# Designing a Minibinder Against EpsH

The target is the putative bacterial glycosyltransferase EpsH.

Target sequence: MNTLSVVIPVLDEVDHIGECLNLLLDQGNYIDRIVVVDNGSTDGTLDLVETLCEVNDKVQLVHEPNRGVVHARNTGFDLVQSSIIGRIDADTRVRPGWARSIIEFFGEHSTVAAAGGRTYLYESPWARPLAWQHARAEQRDPSVRSALAVSGNNFAIRASAWHQVRDVVSDKTCVHEDIDLCLSLVGQKLPLALNGRMKAAVSGRRSATSPVKYVNYAIAGYRSYKEHGLASAKLARIVAMDWLLHTLRWPISRMFSAVPSRALPVDDRALSDERMREAA

Starting binder: MDFSSSFFRDSYQYLQLKAQLKSLEDEDDLTEDQKEWKKDVKKQIKEFGKYLKSNPFSYFFYFFFFF

In silico complex, binder last:
């Protein structure tokens, strides 16, 4: 019987962390603990999380003084006592059935070390095109596939697999920690999979990042592969195209972000506020 | 996440499958579980290639990056 705890690195996410945690709490008894790892927040993030900790025994706040998402991830992952470690970002909005799908998946697929979920967008002009592509992909492909690369913003790993790769993962802040973790698992011959029932949405805010600032994100992708001896001309072209496509879409994304964001409808989430109070 | 992030993740997934196959092909003595995994990785590479070709957007980039 698998158990699940969730790790959330956070840095200055006062506008997103509350909804993120409410949606995790709505998963009910499928989640044993929610470990929020603060990486030095200076906005109202900590006040909000501390309030939730006071009324929800599942929510635990820890501090990681070394700045870098990789450090916050490692601190959170190292603390988990459940058999499965879930990982999301502070702006991730898990959908109903997310935690149940993780527990069922790792029970059904005993050889799989880690799984990524299906990720949608909110607060983005690209949200509808992406959702349409996912719907088409679901028609063509089953919701479960093996041997997939996964994103750190909707991810789950066996604690035993984490402990196996713990000493070989990079702590460098100049690589993508999720790519590095996946390549470390592959190097240890630990299988990866996609769990299509593990659905979550993430903010589209990164698409508004200027092309100049985005270059560091793109180079970190290349650097992650280089750390594992997998750099190639094909990878360099993929990274260059990623930057080019970001640059071409950036004017639209910037215009979208300049418009005041509207509150997402919470009609099917009216229970979130009530469940927060009930969990006290 | 945006379109370029989605395209990069799809391309990353394909490269990851290729890396897994290379790692398994370099081994002379695979366990039965590893042999089954290698077979599944080969299947996924083939199916992902068909997926990239069937998407009009991906066809343009497939020519430049995966041909």
């Amino acid at each position: 019987m698998n158990t699940l705890s969730v790790v959330i690195p956070v840095l200055d996410e006062v506008d997103h962390i509350g909804e993120c945690l409410n949606l995790l709490l709505d998963q009910g008894n499928y989640i044993d603990r929610i470990v929020v790892v603060d990486n030095g927040s200076t906005d109202g993030t900590l006040d909000l999380v501390e309030t939730l900790c006071e009324v929800n025994d599942k929510v635990q706040l820890v501090h990681e003084p070394n700045r870098g998402v990789v450090h916050a991830r490692n601190t959170g992952f190292d603390l988990v006592q459940s058999s499965i470690i879930g990982r999301i970002d502070a702006d991730t909005r898990v959908r109903p059935g997310w935690a149940r799908s993780i527990i069922e998946f790792f029970g059904e697929h005993s050889t799989v070390a880690a799984a990524g979920g299906r990720t949608y967008l909110y607060e983005s002009p690209w949200a509808r095109p992406l959702a349409w592509q996912h719907a088409r992909a679901e028609q063509r492909d089953p919701s479960v596939r093996s041997a997939l690369a996964v994103s750190g913003n909707n991810f789950a790993i066996r604690a035993s697999a984490w402990h196996q790769v713990r000493d070989v993962v990079s702590d460098k802040t100049c690589v993508h920690e999720d790519i590095d973790l996946c390549l470390s698992l592959v190097g240890q011959k630990l299988p990866l999979a996609l769990n299509g029932r593990m659905k979550a949405a993430v903010s589209g805010r990164r698409s508004a990042t200027s092309p100049v600032k985005y270059v560091n994100y793109a180079i970190a992708g290349y650097r992650s592969y280089k750390e594992h001896g997998l750099a190639s001309a094909k990878l360099a072209r993929i990274v260059a195209m990623d930057w080019l496509l970001h640059t071409l879409r950036w004017p639209i994304s910037r215009m979208f972000s300049a418009v005041p964001s509207r509150a997402l409808p919470v009609d099917d989430r009216a229970l979130s506020d009530e469940r927060m109070r009930e969990a006290a | 996440m945006d379109f370029s992030s989605s395209f990069f993740r799809d391309s990353y997934q394909y490269l990851q499958l290729k890396a897994q196959l290379k790692s398994l092909e370099d081994e002379d003595d695979l366990t039965e579980d590893q042999k089954e995994w290698k077979k599944d990785v080969k299947k996924q590479i083939k199916e992902f290639g068909k997926y990239l070709k069937s998407n009009p957007f991906s066809y343009f980039f497939y020519f430049f990056f995966f041909f």

All structures and binding effects described here are predicted by computation, not measured.

## 1. Phe66 to Tyr

Phe66, in the binder's third helix, only grazes target Lys234 and Ile238. With Tyr in its place, the mutant ranks level with the starting design, which remains the running best. Tyr66 rests against target Ile238, but this contact apparently adds little.

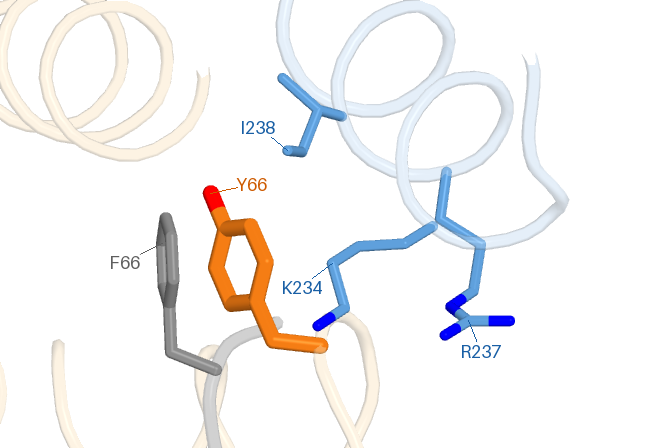
Phe66 to Tyr, with the old side chain in gray, the new one in orange, and target Lys234, Arg237 and Ile238 in blue. In every panel, a dashed line is a polar contact in that particular model; a bond that most other predictions lack is treated as absent in the text.

## 2. Phe3 to Thr and Tyr12 to Met

Thr replaces Phe3, a loop residue with no stable contact, and Met replaces Tyr12, which meets target Tyr225 from the first helix. The pair is predicted to be tolerated but is not kept. The binder shifts, Thr3 brushes target Leu121, and Met12 touches target Ile179 and Tyr225. Binder Ser4 loses a hydrogen bond to target Asp242, so gains and losses may cancel.

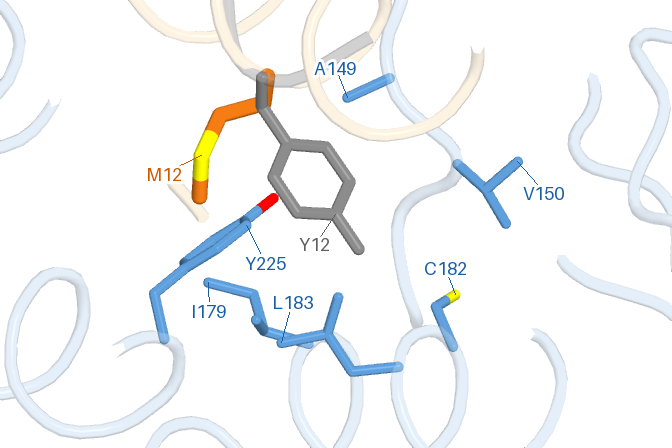
Tyr12 to Met, with target Ile179, Cys182, Leu183 and Tyr225.

## 3. Ser4 to Val

Ser4, in the binder's opening loop, hydrogen-bonds to target Asp242 and lies against Leu245 and His246. The Val mutant ranks lower and is dropped. Its placement on the target is too uncertain to assign contacts, though a branched, nonpolar side chain may fit this partly polar site poorly.

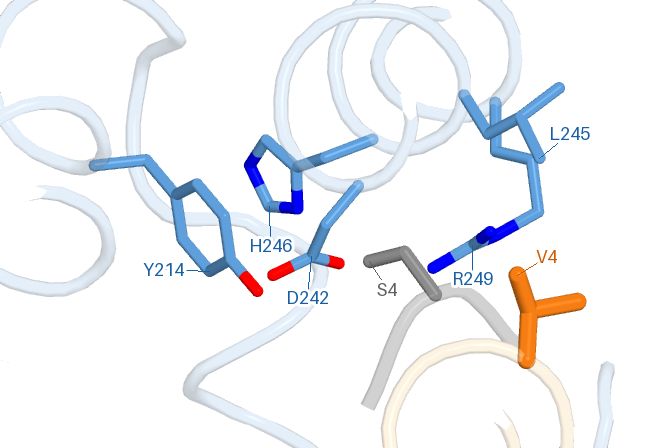
Ser4 to Val, with target Asp242, Leu245, His246 and Arg249.

## 4. Gln13 to Glu

Gln13, in the first helix, contacts target Ala149. With Glu, the modelled interaction gets stronger, and this mutant becomes the running best. Glu13 lies against target Leu148 instead. Its negative charge might suit nearby target Arg145, but no salt bridge appears, and the contacts leave the gain unexplained.

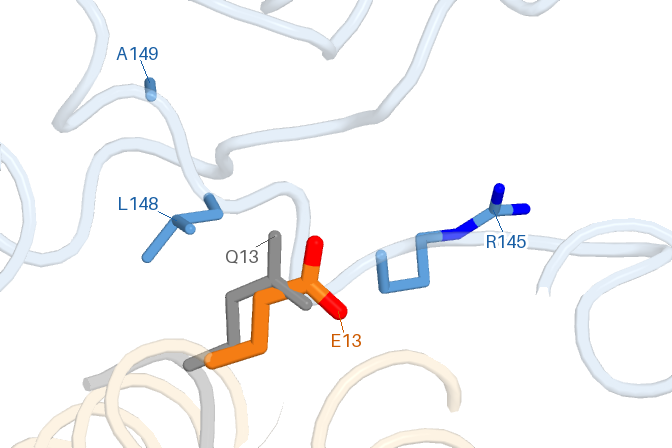
Gln13 to Glu, with target Arg145, Leu148 and Ala149.

## 5. Trp37 to Phe

From the second helix, Trp37 covers the target loop residues Lys189, Leu190 and Pro191. The edit to Phe is predicted to be damaging and is discarded. On the target, Phe37 keeps Pro191 and reaches Ala147 but releases Lys189 and Leu190. Its single ring is probably too small to span the loop.

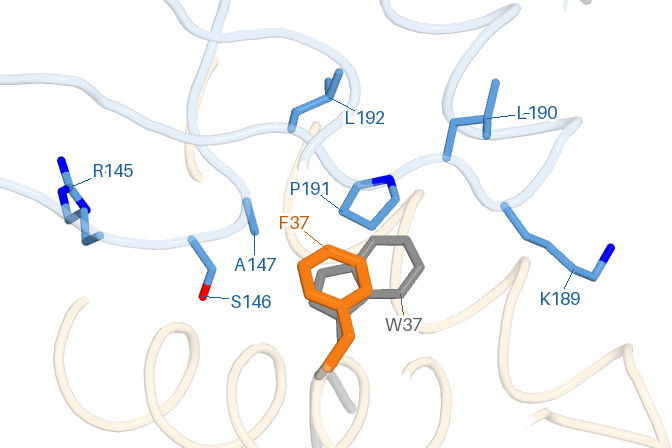
Trp37 to Phe, with target Ala147, Lys189, Leu190 and Pro191.

## 6. Gln16 to Phe and Lys18 to Glu

Both edits fall in the first helix, where Gln16 touches target Leu192 and Lys18 has no lasting partner. The mutant ranks higher, and both join Glu13 in the running best. Phe16 settles into a hydrophobic patch of target Leu148, Cys182, Leu183, Val186 and Leu192, while Glu18 forms a salt bridge with target Lys234. Burial of nonpolar surface and charge pairing could each help, but their shares cannot be separated.

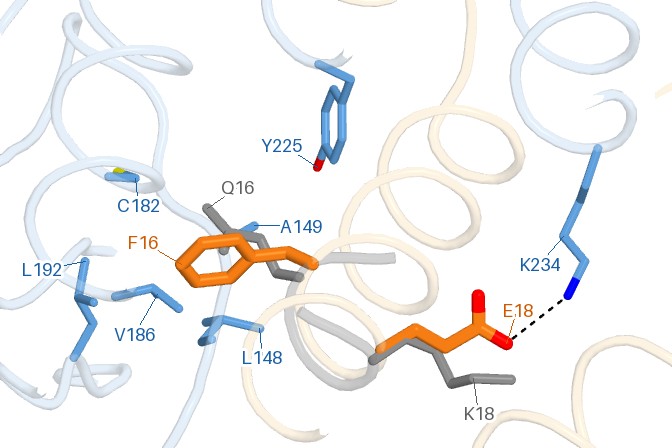
Gln16 to Phe and Lys18 to Glu, with target Leu148, Cys182, Val186, Leu192 and Lys234.

## 7. Phe8 to Val

Phe8, in the first helix, leans on target Met241, Asp242 and Leu245. Shrinking it to Val is predicted to be advantageous, and the edit enters the running best. Val8 touches only target Asp242, against which binder Ser4 now also packs. Removing the bulky ring may let the opening loop settle, although binder Ser6 and Arg9 lose hydrogen bonds to the target.

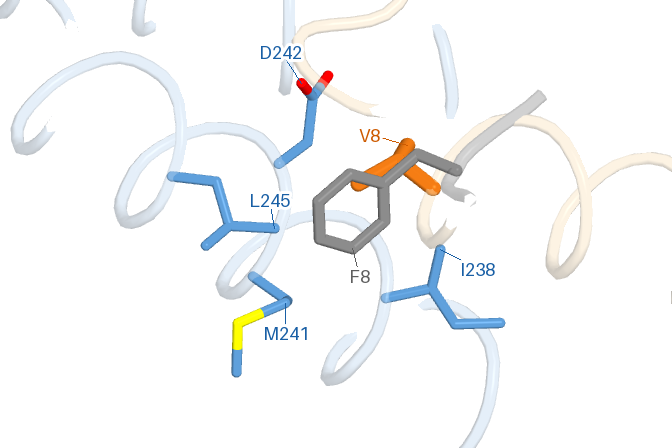
Phe8 to Val, with target Ile238, Met241, Asp242 and Leu245.

## 8. Phe16 to Leu and Gln34 to Pro

Leu replaces Phe16 in the hydrophobic patch, and Pro replaces Gln34, which skims target Lys189. The modelled interaction gets much weaker, so neither edit is kept. Leu16 loses target Ala147, Leu183 and Val186, and Pro34 makes no stable contact. Leu probably underfills the patch, while proline, lacking a backbone amide hydrogen, may disrupt the second helix.

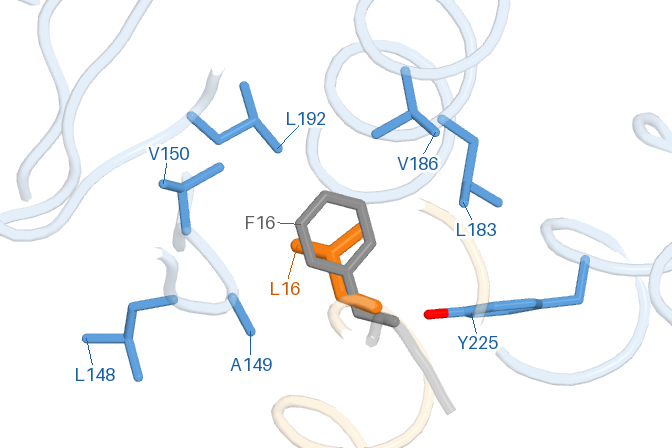
Phe16 to Leu, with target Leu148, Leu183, Val186 and Leu192.

## 9. Leu30 to Phe and Trp37 to Phe

Leu30 sits in a binder loop without a regular partner, while Trp37 spans target Lys189 to Pro191. With Phe at both positions, the mutant ranks lower and is set aside. Phe30 reaches target Lys189, but Phe37 holds only Pro191. The added ring apparently cannot make up for the missing indole.

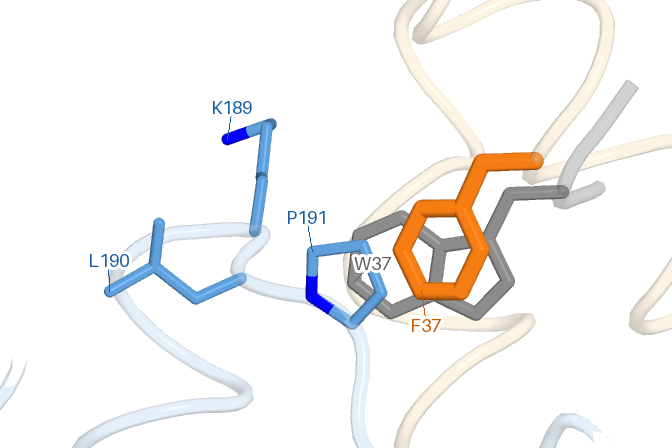
Trp37 to Phe, beside target Lys189, Leu190 and Pro191.

## 10. Leu15 to Asp and Phe16 to Leu

Leu15 nestles among target Tyr225, Lys234, Leu235 and Ile238, and Phe16 fills the hydrophobic patch. Changing them to Asp and Leu is predicted to be damaging, and the running best stands. Asp15 keeps target Tyr225 and forms a salt bridge with Lys234, but loses Leu235 and Ile238. Leu16 again covers less of its patch. Lost nonpolar packing at either position may outweigh the new charge pair.

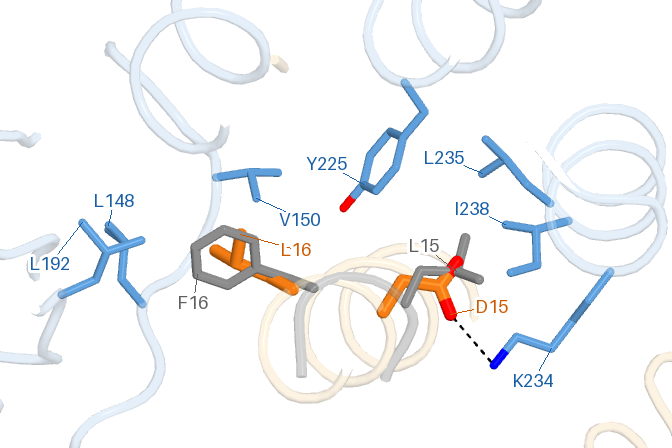
Leu15 to Asp and Phe16 to Leu, with target Leu148, Leu192, Tyr225 and Lys234.

## 11. Phe65 to Leu

In the running best, third-helix Phe65 only brushes target Met241. Leu leaves the modelled interaction essentially unchanged and is not adopted. Leu65 contacts target Ile238 and makes a backbone hydrogen bond to Arg237, but this edge of the interface seems to matter little.

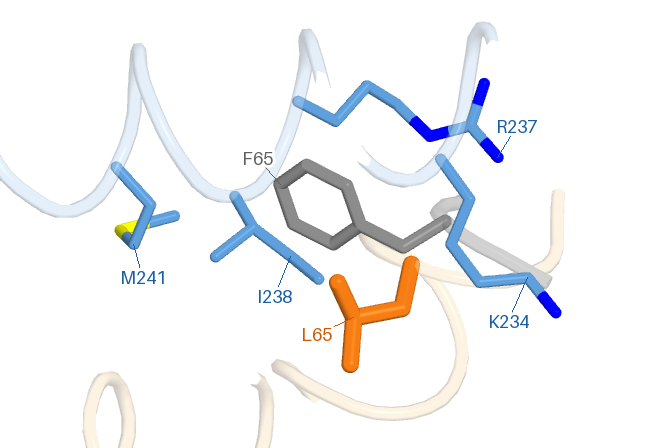
Phe65 to Leu, with target Arg237, Ile238 and Met241.

## 12. Leu15 to Ile

Leu15, bordered by target Tyr225, Lys234, Leu235 and Ile238, changes to its isomer Ile. The edit is predicted to be tolerated, without displacing the running best. Ile15 retains all those partners except Leu235, suggesting that similar hydrophobic bulk suffices.

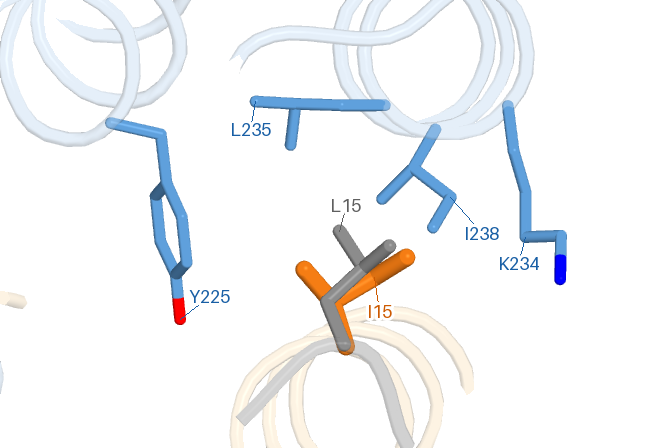
Leu15 to Ile, with target Tyr225, Lys234, Leu235 and Ile238.

## 13. Ser23 to Ile and Trp37 to Phe

Ser23, in the first helix, hydrogen-bonds to target Lys189 and the backbone of target Val186, and Trp37 covers the loop from Lys189 to Pro191. The double mutant ranks lower and is dropped. Ile23 touches target Lys189 but makes none of those bonds, and Phe37 retains only Pro191. Since Trp37 to Phe also ranks lower alone, the cost of Ile23 is uncertain.

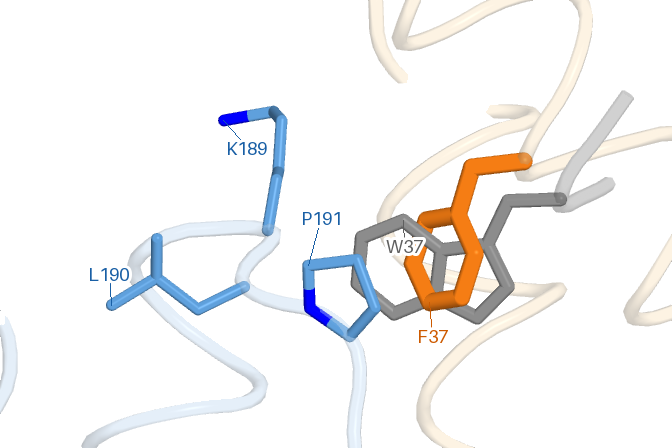
Trp37 to Phe in this mutant, with target Lys189, Leu190 and Pro191.

## 14. Leu24 to Gln

Leu24, in the first helix, makes only glancing contact with target Lys189. The Gln mutant ranks far lower and is discarded. Gln24 has no stable target contact, and target Lys189 loses both a hydrogen bond with binder Ser23 and its packing with binder Trp37. Leu24 may therefore act indirectly, holding the binder's helices in position.

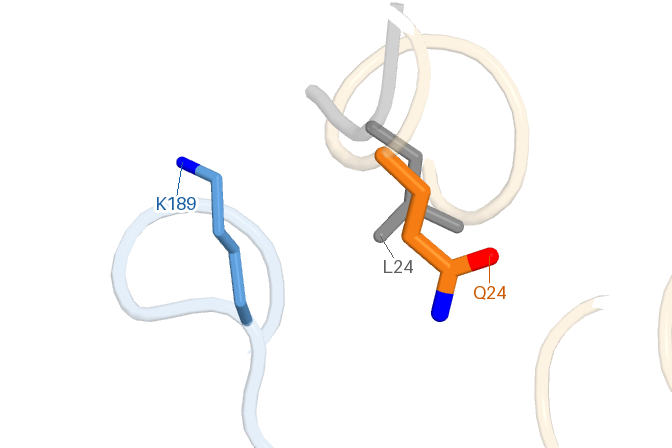
Leu24 to Gln, with target Lys189.

## 15. Asp2 to Tyr and Ser4 to Ala

Binder Asp2 forms a salt bridge with target Arg206 and hydrogen bonds with Asn153 and Tyr217. Binder Ser4 bonds to target Asp242 and Arg249. With Tyr and Ala, the mutant ranks about the same and is not kept. Tyr2 trades the salt bridge for packing against target Arg206, Ser207, Tyr214 and Tyr217, plus a hydrogen bond to His246. Ala4 preserves the packing and backbone bonds of Ser4. Small size may matter more than the hydroxyl, though Tyr2 could mask a loss.

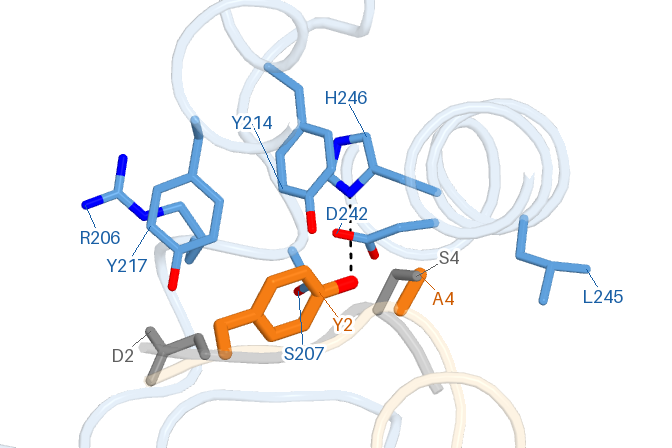
Asp2 to Tyr and Ser4 to Ala, with target Arg206, Tyr217, Asp242 and His246.

## 16. Gln44 to Glu

Gln44, in the second helix, lightly touches target Arg145, Ser146 and Ala147. Glu is predicted to be neutral and is not carried forward. It rests on target Ser146 without pairing with Arg145, which may be why the charge brings no benefit.

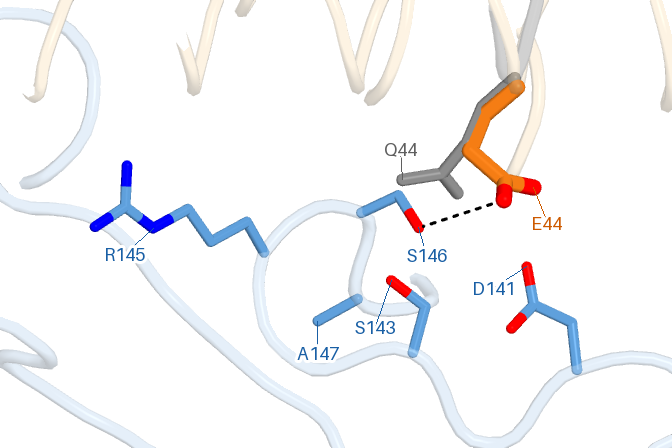
Gln44 to Glu, with target Arg145, Ser146 and Ala147.

## 17. Tyr62 to Ser

Tyr62, in the third helix, has no persistent target contact. With Ser, the modelled interaction holds steady, and the running best is unchanged. Ser62 also finds no partner, consistent with a position outside the interface.

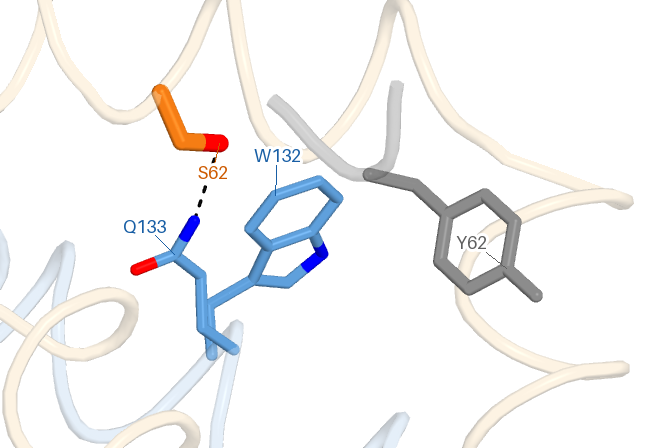
Tyr62 to Ser, with the old binder laid onto the new pose and target Trp132 and Gln133 shown.

## What the predictions favor

The best design overall carries Phe8 to Val, Gln13 to Glu, Gln16 to Phe and Lys18 to Glu. It ranks far higher than the start, and its interface is predicted with confidence.

Final binder: MDFSSSFVRDSYEYLFLEAQLKSLEDEDDLTEDQKEWKKDVKKQIKEFGKYLKSNPFSYFFYFFFFF

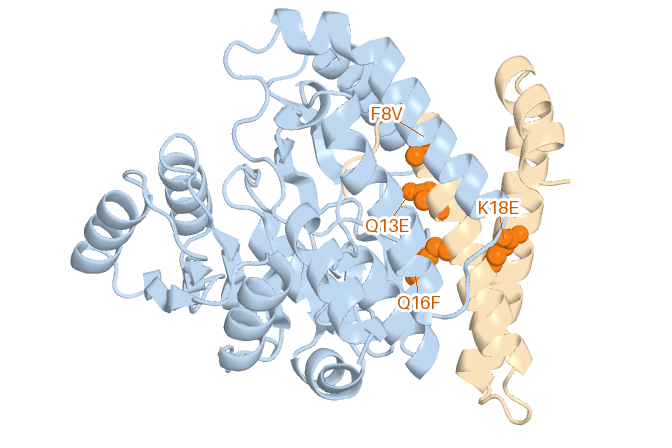
The final complex, with the target in pale blue, the binder in pale orange and the side chains changed from the start as orange spheres.

The binder's first helix carries much of the interface. The predictions favor Phe at position 16 for the patch around target Leu183 and Val186, and Leu or Ile at 15 against target Tyr225 and Ile238. They also favor compact Val at 8 and Glu at 13. Glu at 18 complements target Lys234, although its benefit is never tested apart from Phe16.

On either side, the models prefer a small residue at binder position 4 beside target Asp242, and broad Trp at 37 across target Lys189 to Pro191, apparently supported by binder Ser23 and Leu24. Binder positions 44, 62, 65 and 66 tolerate the edits tried. The predictions argue against Val at 4, a smaller ring at 37 and polar Gln at 24, and, from paired edits only, against Asp at 15, Leu at 16 and Pro at 34.